# Recognizing a mixed acidic and hydrophobic surface with a nanobody

A surface that sets carboxylates beside exposed hydrophobic side chains poses a double problem: a binder must cover the oily groups without depriving the charges of water or polar partners. The site considered here, on 1,4-dihydroxy-6-naphthoate synthase from Paenibacillus, spreads such a mixture over strands, helices and loops. All structures and outcomes described come from computational prediction, and none has been tested in the laboratory.

Target sequence: MVKPNLFCKVFIDTEIHQDELLHLINSEISGEVNKLEITNSTLIIEIRKNVEFDSVRSENLSDGFLFYKYYLEIEPFSEVVERDYIKAVADLLKKLWESNIGAVAACDFEDLLPRNSR

Starting nanobody: EVQLVESGGGLVQAGGSLRLSCAASGSIYGSYLMRWYRQAPGKQRELVASIYSTGSTNYVDSVKGRFTISRDNAENTLYLQMNSLKPEDTAVYYCWDLNLRDRGKTYWGQGTQVTVSS

Computed backbone of the complex, before any changes:
């Protein structure tokens, strides 16, 4: 039986520094921080700078999110229940949007995630 | 791991057509987004066309109505049908893939030369 792919890449549009982004994300998930990685009982999140960052392209193309400043690599911690993992990802997206941070998730379970209605 | 190999480039007269192929050494079922880019001499690499796993497509304005991107998951192949070619379409064309089954890594092909003579 093929295991479902729960890896999620979240592109992040923000002008804040990566340390501030780390703090904001951890205010939602309350995990253990190691450099740019945060781990709690549900998620492992790593913040990465996007080497393809391009502020002009990010604003001018329908798939401009691929040129956002950062992205998150998110995967489930250990044997977490899939439903709980997906909910945690959804809650993180909502937190980011509430903070006026653009966030676009690329994953196999996008249909189970909320949409940004801005 | 995904390897991308482009083919189908060549010399063609203005007004002619070419079909580019990008063969993937691995299943593109894990592909979230595939793209064609091009780079003309002395210019930066630019996006030409995108196709999402859902089949949704996007094109840069200069090729709309002339180029068609498509993918064939059964043959692990991405295509670019180029019609009504112009000398300004002369460039090296690159295949690109964002693959969720490989942690959202992006992959580049080696490029194939397209030359459009007047």
């Amino acid at each position: 039986m093929v295991k479902p792919n729960l890896f999620c890449k979240v592109f992040i549009d923000t002008e804040i520094h990566q340390d501030e982004l780390l703090h904001l994300i951890n205010s939602e998930i309350s995990g253990e921080v190691n450099k740019l990685e945060i781990t709690n009982s549900t998620l492992i999140i790593e913040i990465r700078k996007n080497v393809e960052f391009d502020s002009v392209r990010s604003e001018n193309l329908s798939d401009g999110f691929l040129f956002y400043k950062y992205y998150l690599e998110i995967e489930p911690f250990s044997e977490v229940v899939e439903r709980d993992y997906i909910k945690a990802v959804a809650d993180l997206l909502k937190k980011l949007w509430e903070s006026n941070i653009g966030a676009v998730a690329a994953c196999d379970f996008e249909d189970l995630l909320p949409r940004n209605s801005r | 791991e995904v390897q991308l190999v482009e083919s189908g480039g060549g010399l063609v007269q203005a007004g002619g057509s070419l079909r580019l192929s990008c063969a993937a050494s691995g299943s593109i079922y894990g592909s979230y987004l595939m793209r064609w880019y091009r780079q003309a001499p002395g210019k930066q690499r630019e996006l030409v066309a995108s196709i999402y796993s859902t089949g949704s497509t996007n094109y840069v304005d200069s090729v709309k109505g002339r180029f068609t991107i498509s993918r064939d998951n059964a043959e692990n192949t991405l295509y670019l049908q180029m019609n009504s070619l112009k000398p300004e379409d002369t460039a090296v064309y690159y295949c690109w893939d964002l693959n969720l089954r490989d942690r959202g890594k992006t992959y580049w092909g080696q490029g194939t030369q397209v030359t459009v003579s007047s």

Residues are numbered sequentially along each chain, rather than by an antibody scheme. Each candidate is compared with the baseline, the best design up to that point.

## 1. T106→S

The first substitution removes a methyl group from T106 in the binder's CDR3, which only grazes target E52. The candidate is predicted to bind worse, and the starting design remains the baseline. No reliable bound arrangement emerges, and so faint an original contact does not explain the loss.

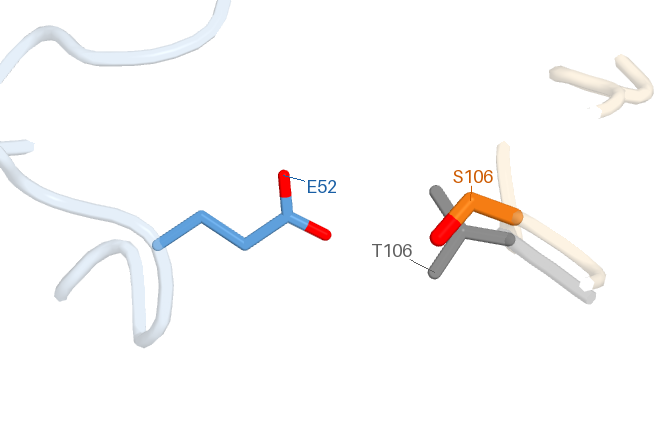
T106→S beside target E52, with the old side chain in gray, the new one in orange and the target's residues in blue. Throughout, dashed lines are the polar contacts of just the one model drawn; a bond that most other predictions lack is treated as absent in the text.

## 2. Y52→W and S53→R

Two neighbours in CDR2 change together. Y52 rests against target F65, while S53 has no lasting partner. The pair is predicted to bind far more tightly, and both substitutions enter the baseline.

W52 keeps the contact with F65. R53 lies against target D108 and E110 and forms a salt bridge with the latter. The broader indole may cover the phenyl ring better, and arginine brings reach and positive charge to an acidic patch, but their shares of the gain cannot be separated.

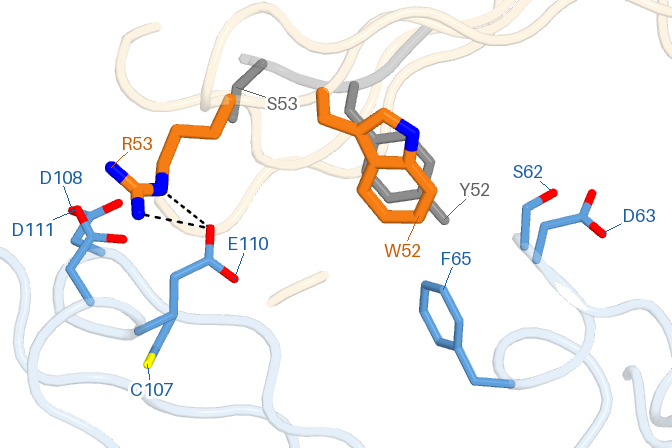
Y52→W and S53→R with target residues including F65, D108 and E110.

## 3. R53→L and G104→K

Leucine replaces the arginine that meets target D108 and E110, and lysine replaces CDR3 G104, whose backbone hydrogen-bonds to target K9. Together they are expected to hurt binding severely and are set aside.

The model no longer places the nanobody with confidence. Leucine cannot form the salt bridge, while lysine may crowd the backbone contact and adds a positive charge near K9. Either substitution, or both, could be responsible.

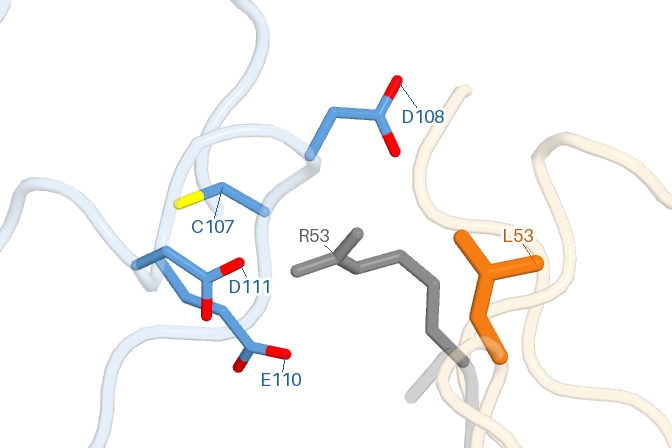
R53→L laid onto the earlier design's pose, near target C107, D108, E110 and D111.

## 4. R103→F

In CDR3, R103 lies against target F7 and forms salt bridges with E73 and E75. Phenylalanine here is predicted to impair binding, so arginine stays. The ring still meets F7, but both salt bridges disappear, suggesting that aromatic contact cannot repay the lost charge pairing.

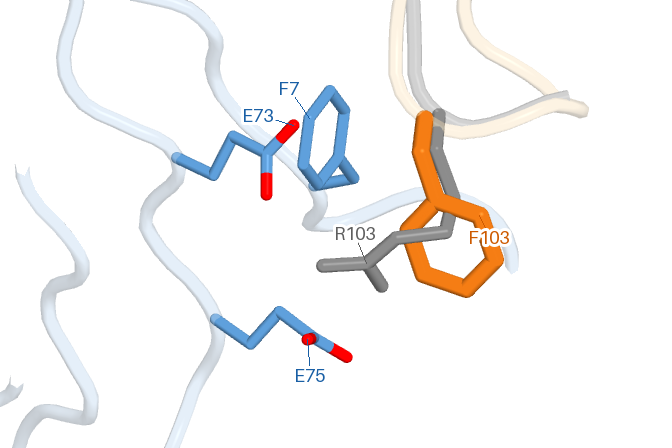
R103→F with target F7, E73 and E75.

## 5. L100→S

Binder L100, also in CDR3, nestles against target A106 and C107 while its backbone hydrogen-bonds to N5. The serine candidate is predicted to bind much more weakly and is dropped. Its position on the target is uncertain, but a small polar side chain would probably leave bare the surface that leucine covers.

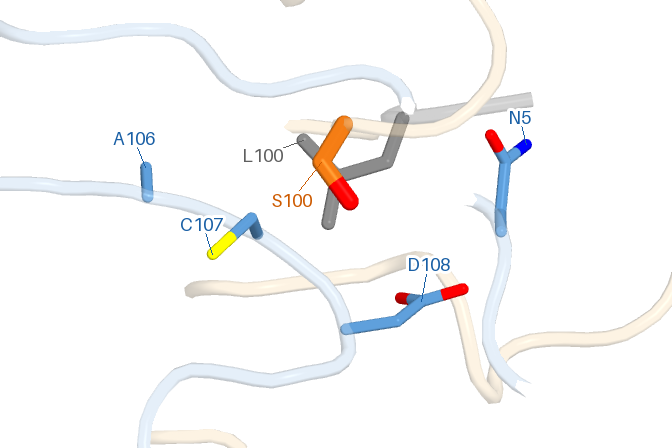
L100→S with target N5, A106, C107 and D108.

## 6. L100→T and T106→H

Threonine takes the place of the leucine on target A106 and C107, and histidine replaces binder T106, which has no persistent contact in this baseline. The combination is predicted to bind far worse and is not kept.

No dependable complex is obtained. Threonine is shorter and more polar than leucine and may fit poorly, although a contribution from histidine cannot be excluded.

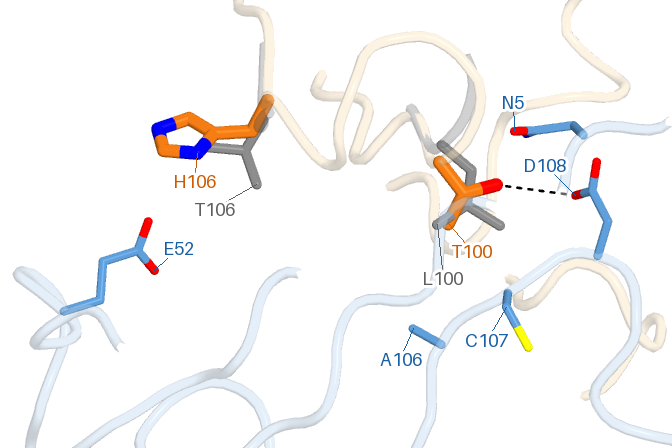
L100→T and T106→H with target residues including N5, E52, A106 and C107.

## 7. W52→I

This substitution trades the binder's indole, which lies against target F65, for a branched aliphatic group. It is expected to hurt greatly, and W52 is retained. The binding geometry becomes uncertain. Hydrophobicity alone seems insufficient: tyrosine and tryptophan both offer F65 a flat face and a reach that isoleucine lacks.

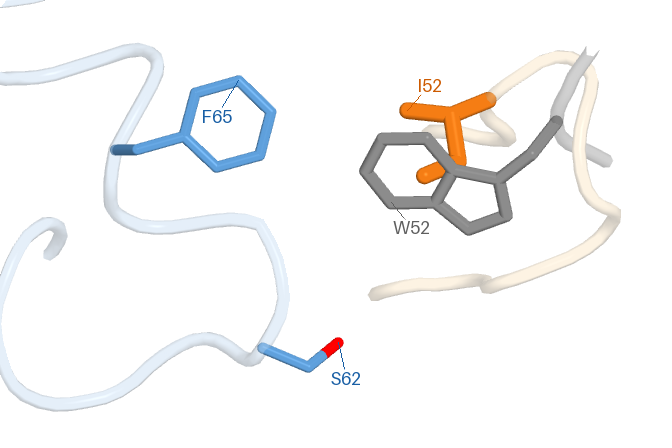
W52→I with target S62 and F65.

## 8. L100→F

A larger, aromatic side chain replaces the leucine covering target A106 and C107. Binding is predicted to be far weaker, leaving the baseline unchanged. The model finds no convincing placement. Since phenylalanine is also hydrophobic, the likely difficulty is the size or shape of its rigid ring.

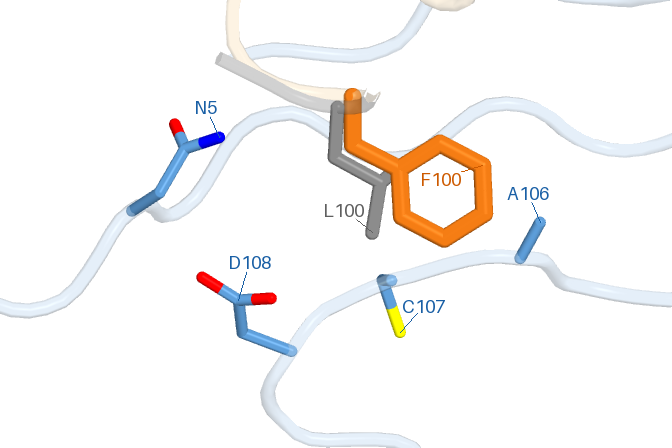
L100→F laid onto the earlier design's pose, with target N5, A106, C107 and D108.

## 9. L33→D

In CDR1, L33 makes only glancing contact with target L66. Aspartate is predicted to impair binding sharply and is rejected. No trustworthy arrangement results, and losing so light a contact hardly accounts for the effect. A plausible cost is stripping water from a carboxylate beside the target's hydrophobic F65 and L66.

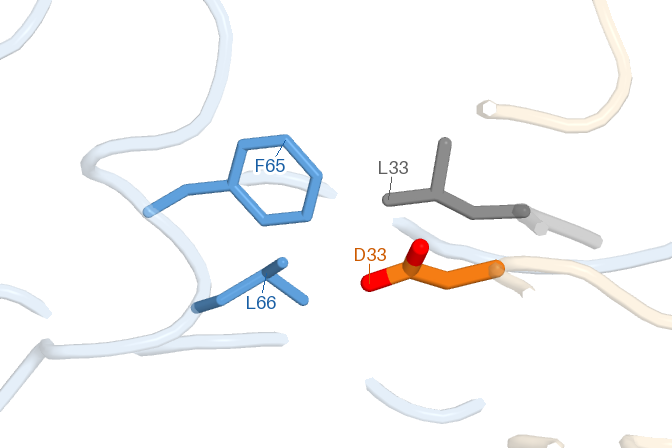
L33→D with target F65 and L66.

## 10. L100→R

Arginine introduces a long, positive side chain where binder L100 meets target A106 and C107, close to acidic D108. The candidate is predicted to bind much worse, so leucine remains. Its contacts cannot be assigned reliably, but nearby acidity apparently does not compensate for putting a bulky charged group into a nonpolar contact.

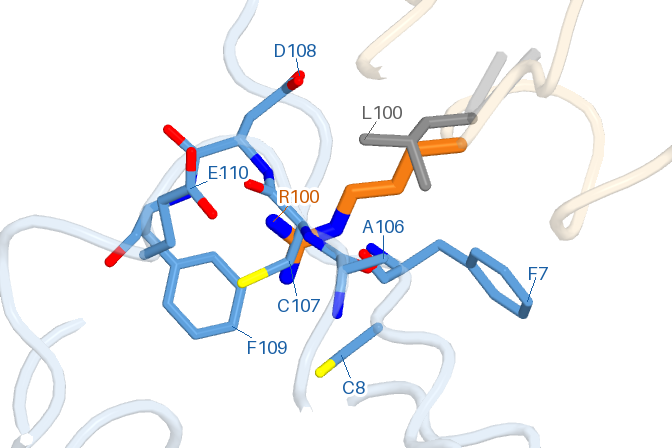
L100→R laid onto the earlier design's pose, with target residues including F7, A106, C107, D108 and E110.

## 11. Y32→F

Y32 in CDR1 leans on target A106 and E110 and hydrogen-bonds to E110. Phenylalanine keeps the ring and omits the hydroxyl. This is expected to hurt binding badly, and tyrosine is kept.

The complex is no longer well defined. Because only the hydroxyl differs, its bond to the carboxylate is probably an important anchor.

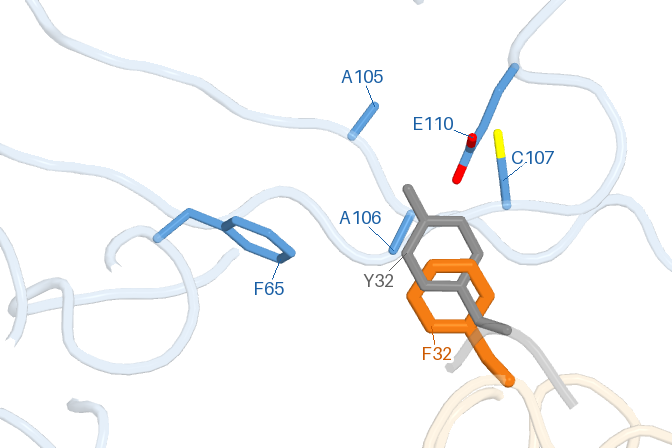
Y32→F with target residues including F65, A106 and E110.

## 12. L33→I and R35→T

Both substitutions fall in CDR1, where L33 brushes target L66 and R35 forms a salt bridge with target D63. Predicted binding is about the same, and the baseline stands.

Neither new side chain holds a steady contact. Elsewhere, binder R45 gains a backbone hydrogen bond with target R57, binder L47 settles against D63, and binder R53 bonds to the backbone of target D108. These gains may offset the lost salt bridge.

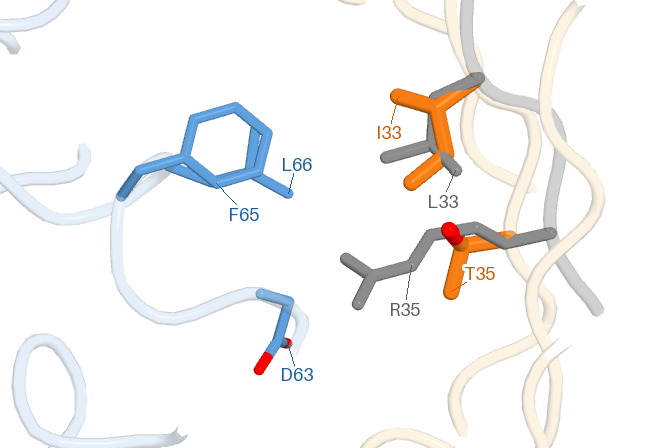
L33→I and R35→T with target D63, F65 and L66.

## 13. L100→G

Glycine removes the binder side chain that covers target A106 and C107. The candidate is predicted to bind far more weakly and is discarded, with no secure placement on the target. Glycine could in principle keep the backbone bond to target N5, so lost packing and a more flexible loop are the likelier causes.

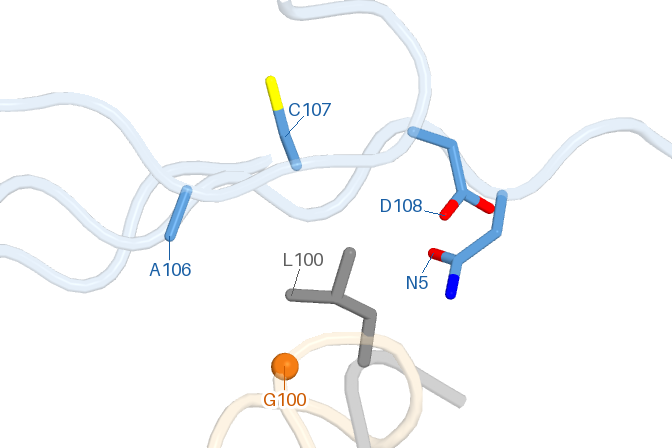
L100→G with target N5, A106, C107 and D108.

## 14. R35→S

Binder R35, the salt-bridge partner of target D63, now changes alone. Serine is predicted to improve binding and joins the baseline.

S35 itself makes no lasting contact. However, framework Y37 now hydrogen-bonds to D63, framework R45 makes a backbone hydrogen bond with target R57, and binder L33 meets target F65. Removing the long arginine may let this face of the nanobody settle differently. The earlier threonine candidate also gains framework contacts, though its second substitution prevents a direct comparison.

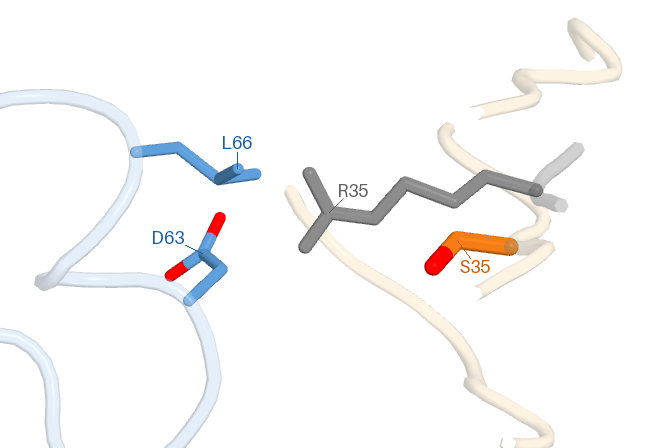
R35→S with target D63 and L66.

## 15. L33→M

Flexible, unbranched methionine replaces binder L33, which now rests on target F65. The substitution is expected to make little difference and is not adopted. Methionine reaches the same ring, suggesting that this position accepts more than one nonpolar shape.

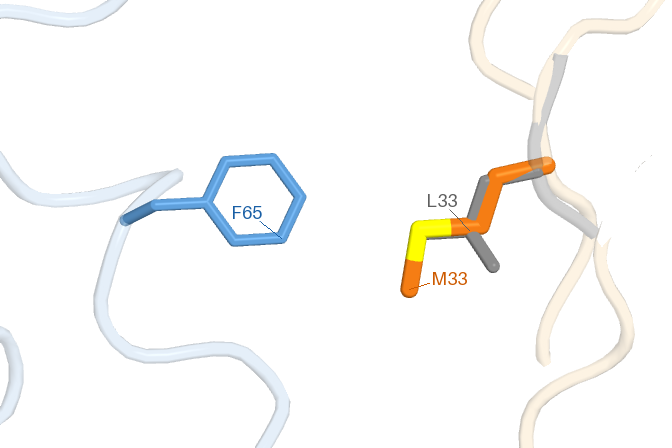
L33→M with target F65.

## 16. R103→F

Phenylalanine is tried again, now in the baseline carrying S35, where R103 still touches target F7 and pairs with E73 and E75. It is predicted to bind far worse and is not carried forward.

The F7 contact survives and binder N58 gains packing against target S62, but both salt bridges are lost, again the probable cause. The contacts do not explain why the penalty is larger this time.

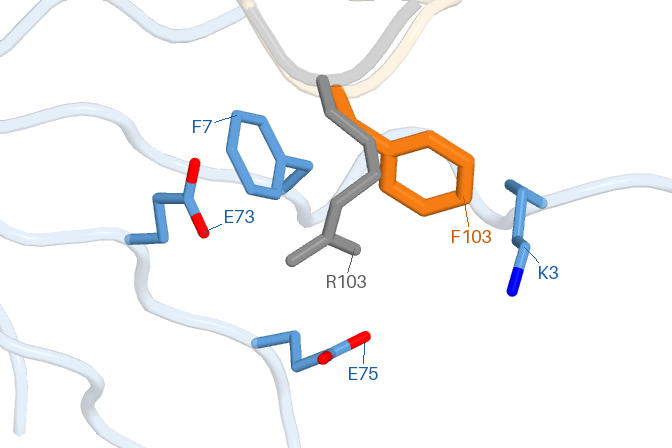
R103→F with target K3, F7, E73 and E75.

## 17. N58→D

N58 in CDR2 hydrogen-bonds to target S62, and aspartate offers a similar shape with a negative charge. Predicted binding is essentially unchanged, so asparagine stays. D58 preserves the bond, consistent with a serine hydroxyl being able to partner either an amide or a carboxylate.

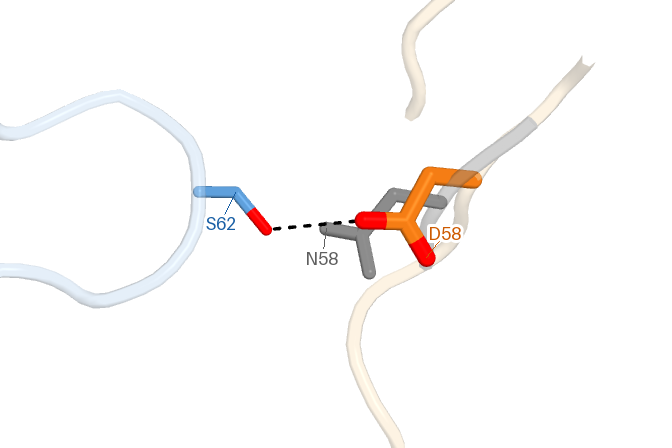
N58→D with target S62.

## 18. R103→K

Lysine retains the positive charge of the binder arginine that spans target F7, E73 and E75. The candidate is predicted to bind more weakly, and R103 remains.

K103 touches F7 and pairs with E75, but loses E73. Arginine's broad guanidinium group seems able to serve two carboxylates where lysine's compact ammonium group serves one.

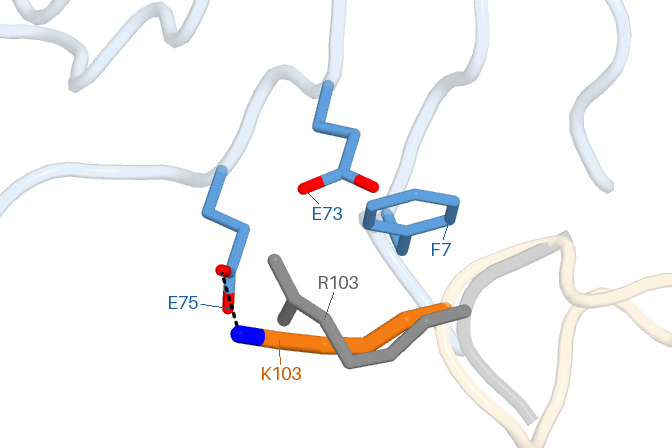
R103→K with target F7, E73 and E75.

## 19. W96→F

At the base of CDR3, W96 lies against target L66. The smaller phenylalanine is predicted to bind better and is adopted. F96 keeps the same partner, so the contacts do not reveal the reason, though a compact ring may fit more easily beside the leucine.

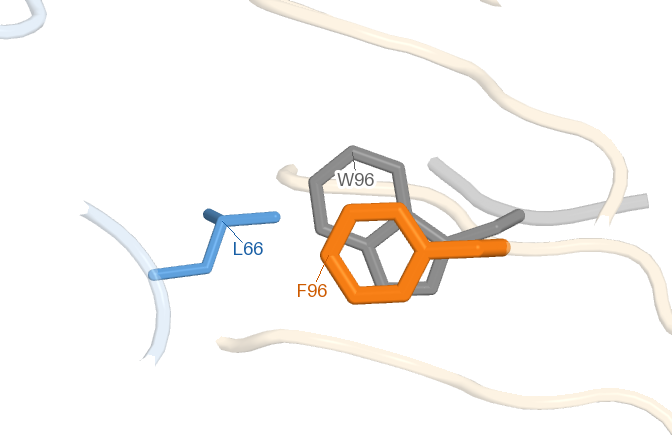
W96→F with target L66.

## The final design and what the target asks for

The best design carries R35→S, Y52→W, S53→R and W96→F. It is predicted to bind far more tightly than the starting nanobody, with a confidently modelled interface.

Final sequence: EVQLVESGGGLVQAGGSLRLSCAASGSIYGSYLMSWYRQAPGKQRELVASIWRTGSTNYVDSVKGRFTISRDNAENTLYLQMNSLKPEDTAVYYCFDLNLRDRGKTYWGQGTQVTVSS

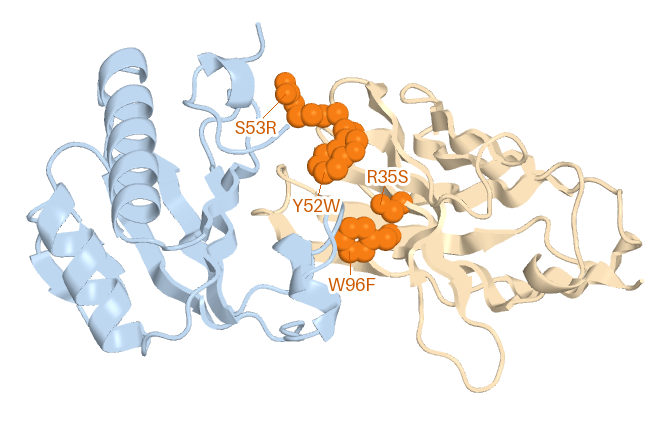
The whole final complex, with the target in pale blue, the binder in pale orange and the side chains that differ from the start as orange spheres.

The predictions favor specific partners for the target's acids. Binder R103 bridges E73 and E75, R53 pairs with both D108 and E110 in the final model, and Y32 supplies a hydrogen bond to E110. Target D63 needs no salt bridge: a small serine at binder position 35 is preferred to arginine, with framework Y37 and L47 meeting the aspartate.

On the hydrophobic patches, the predictions favor matching shape. Leucine at binder position 100 suits target A106 and C107 better than any replacement tried. Target F65 is best served by an aromatic residue at 52 and leucine or methionine at 33, and target L66 by phenylalanine at 96. Binder L98 covers target F11 and G104 bonds to target K9, although neither is varied alone.

The predictions argue against shrinking, enlarging or charging L100, removing the hydroxyl of Y32, placing aspartate at 33 or isoleucine at 52, trimming T106 to serine, and combining R53→L with G104→K. They also disfavor replacing R103, even with a lysine of the same charge.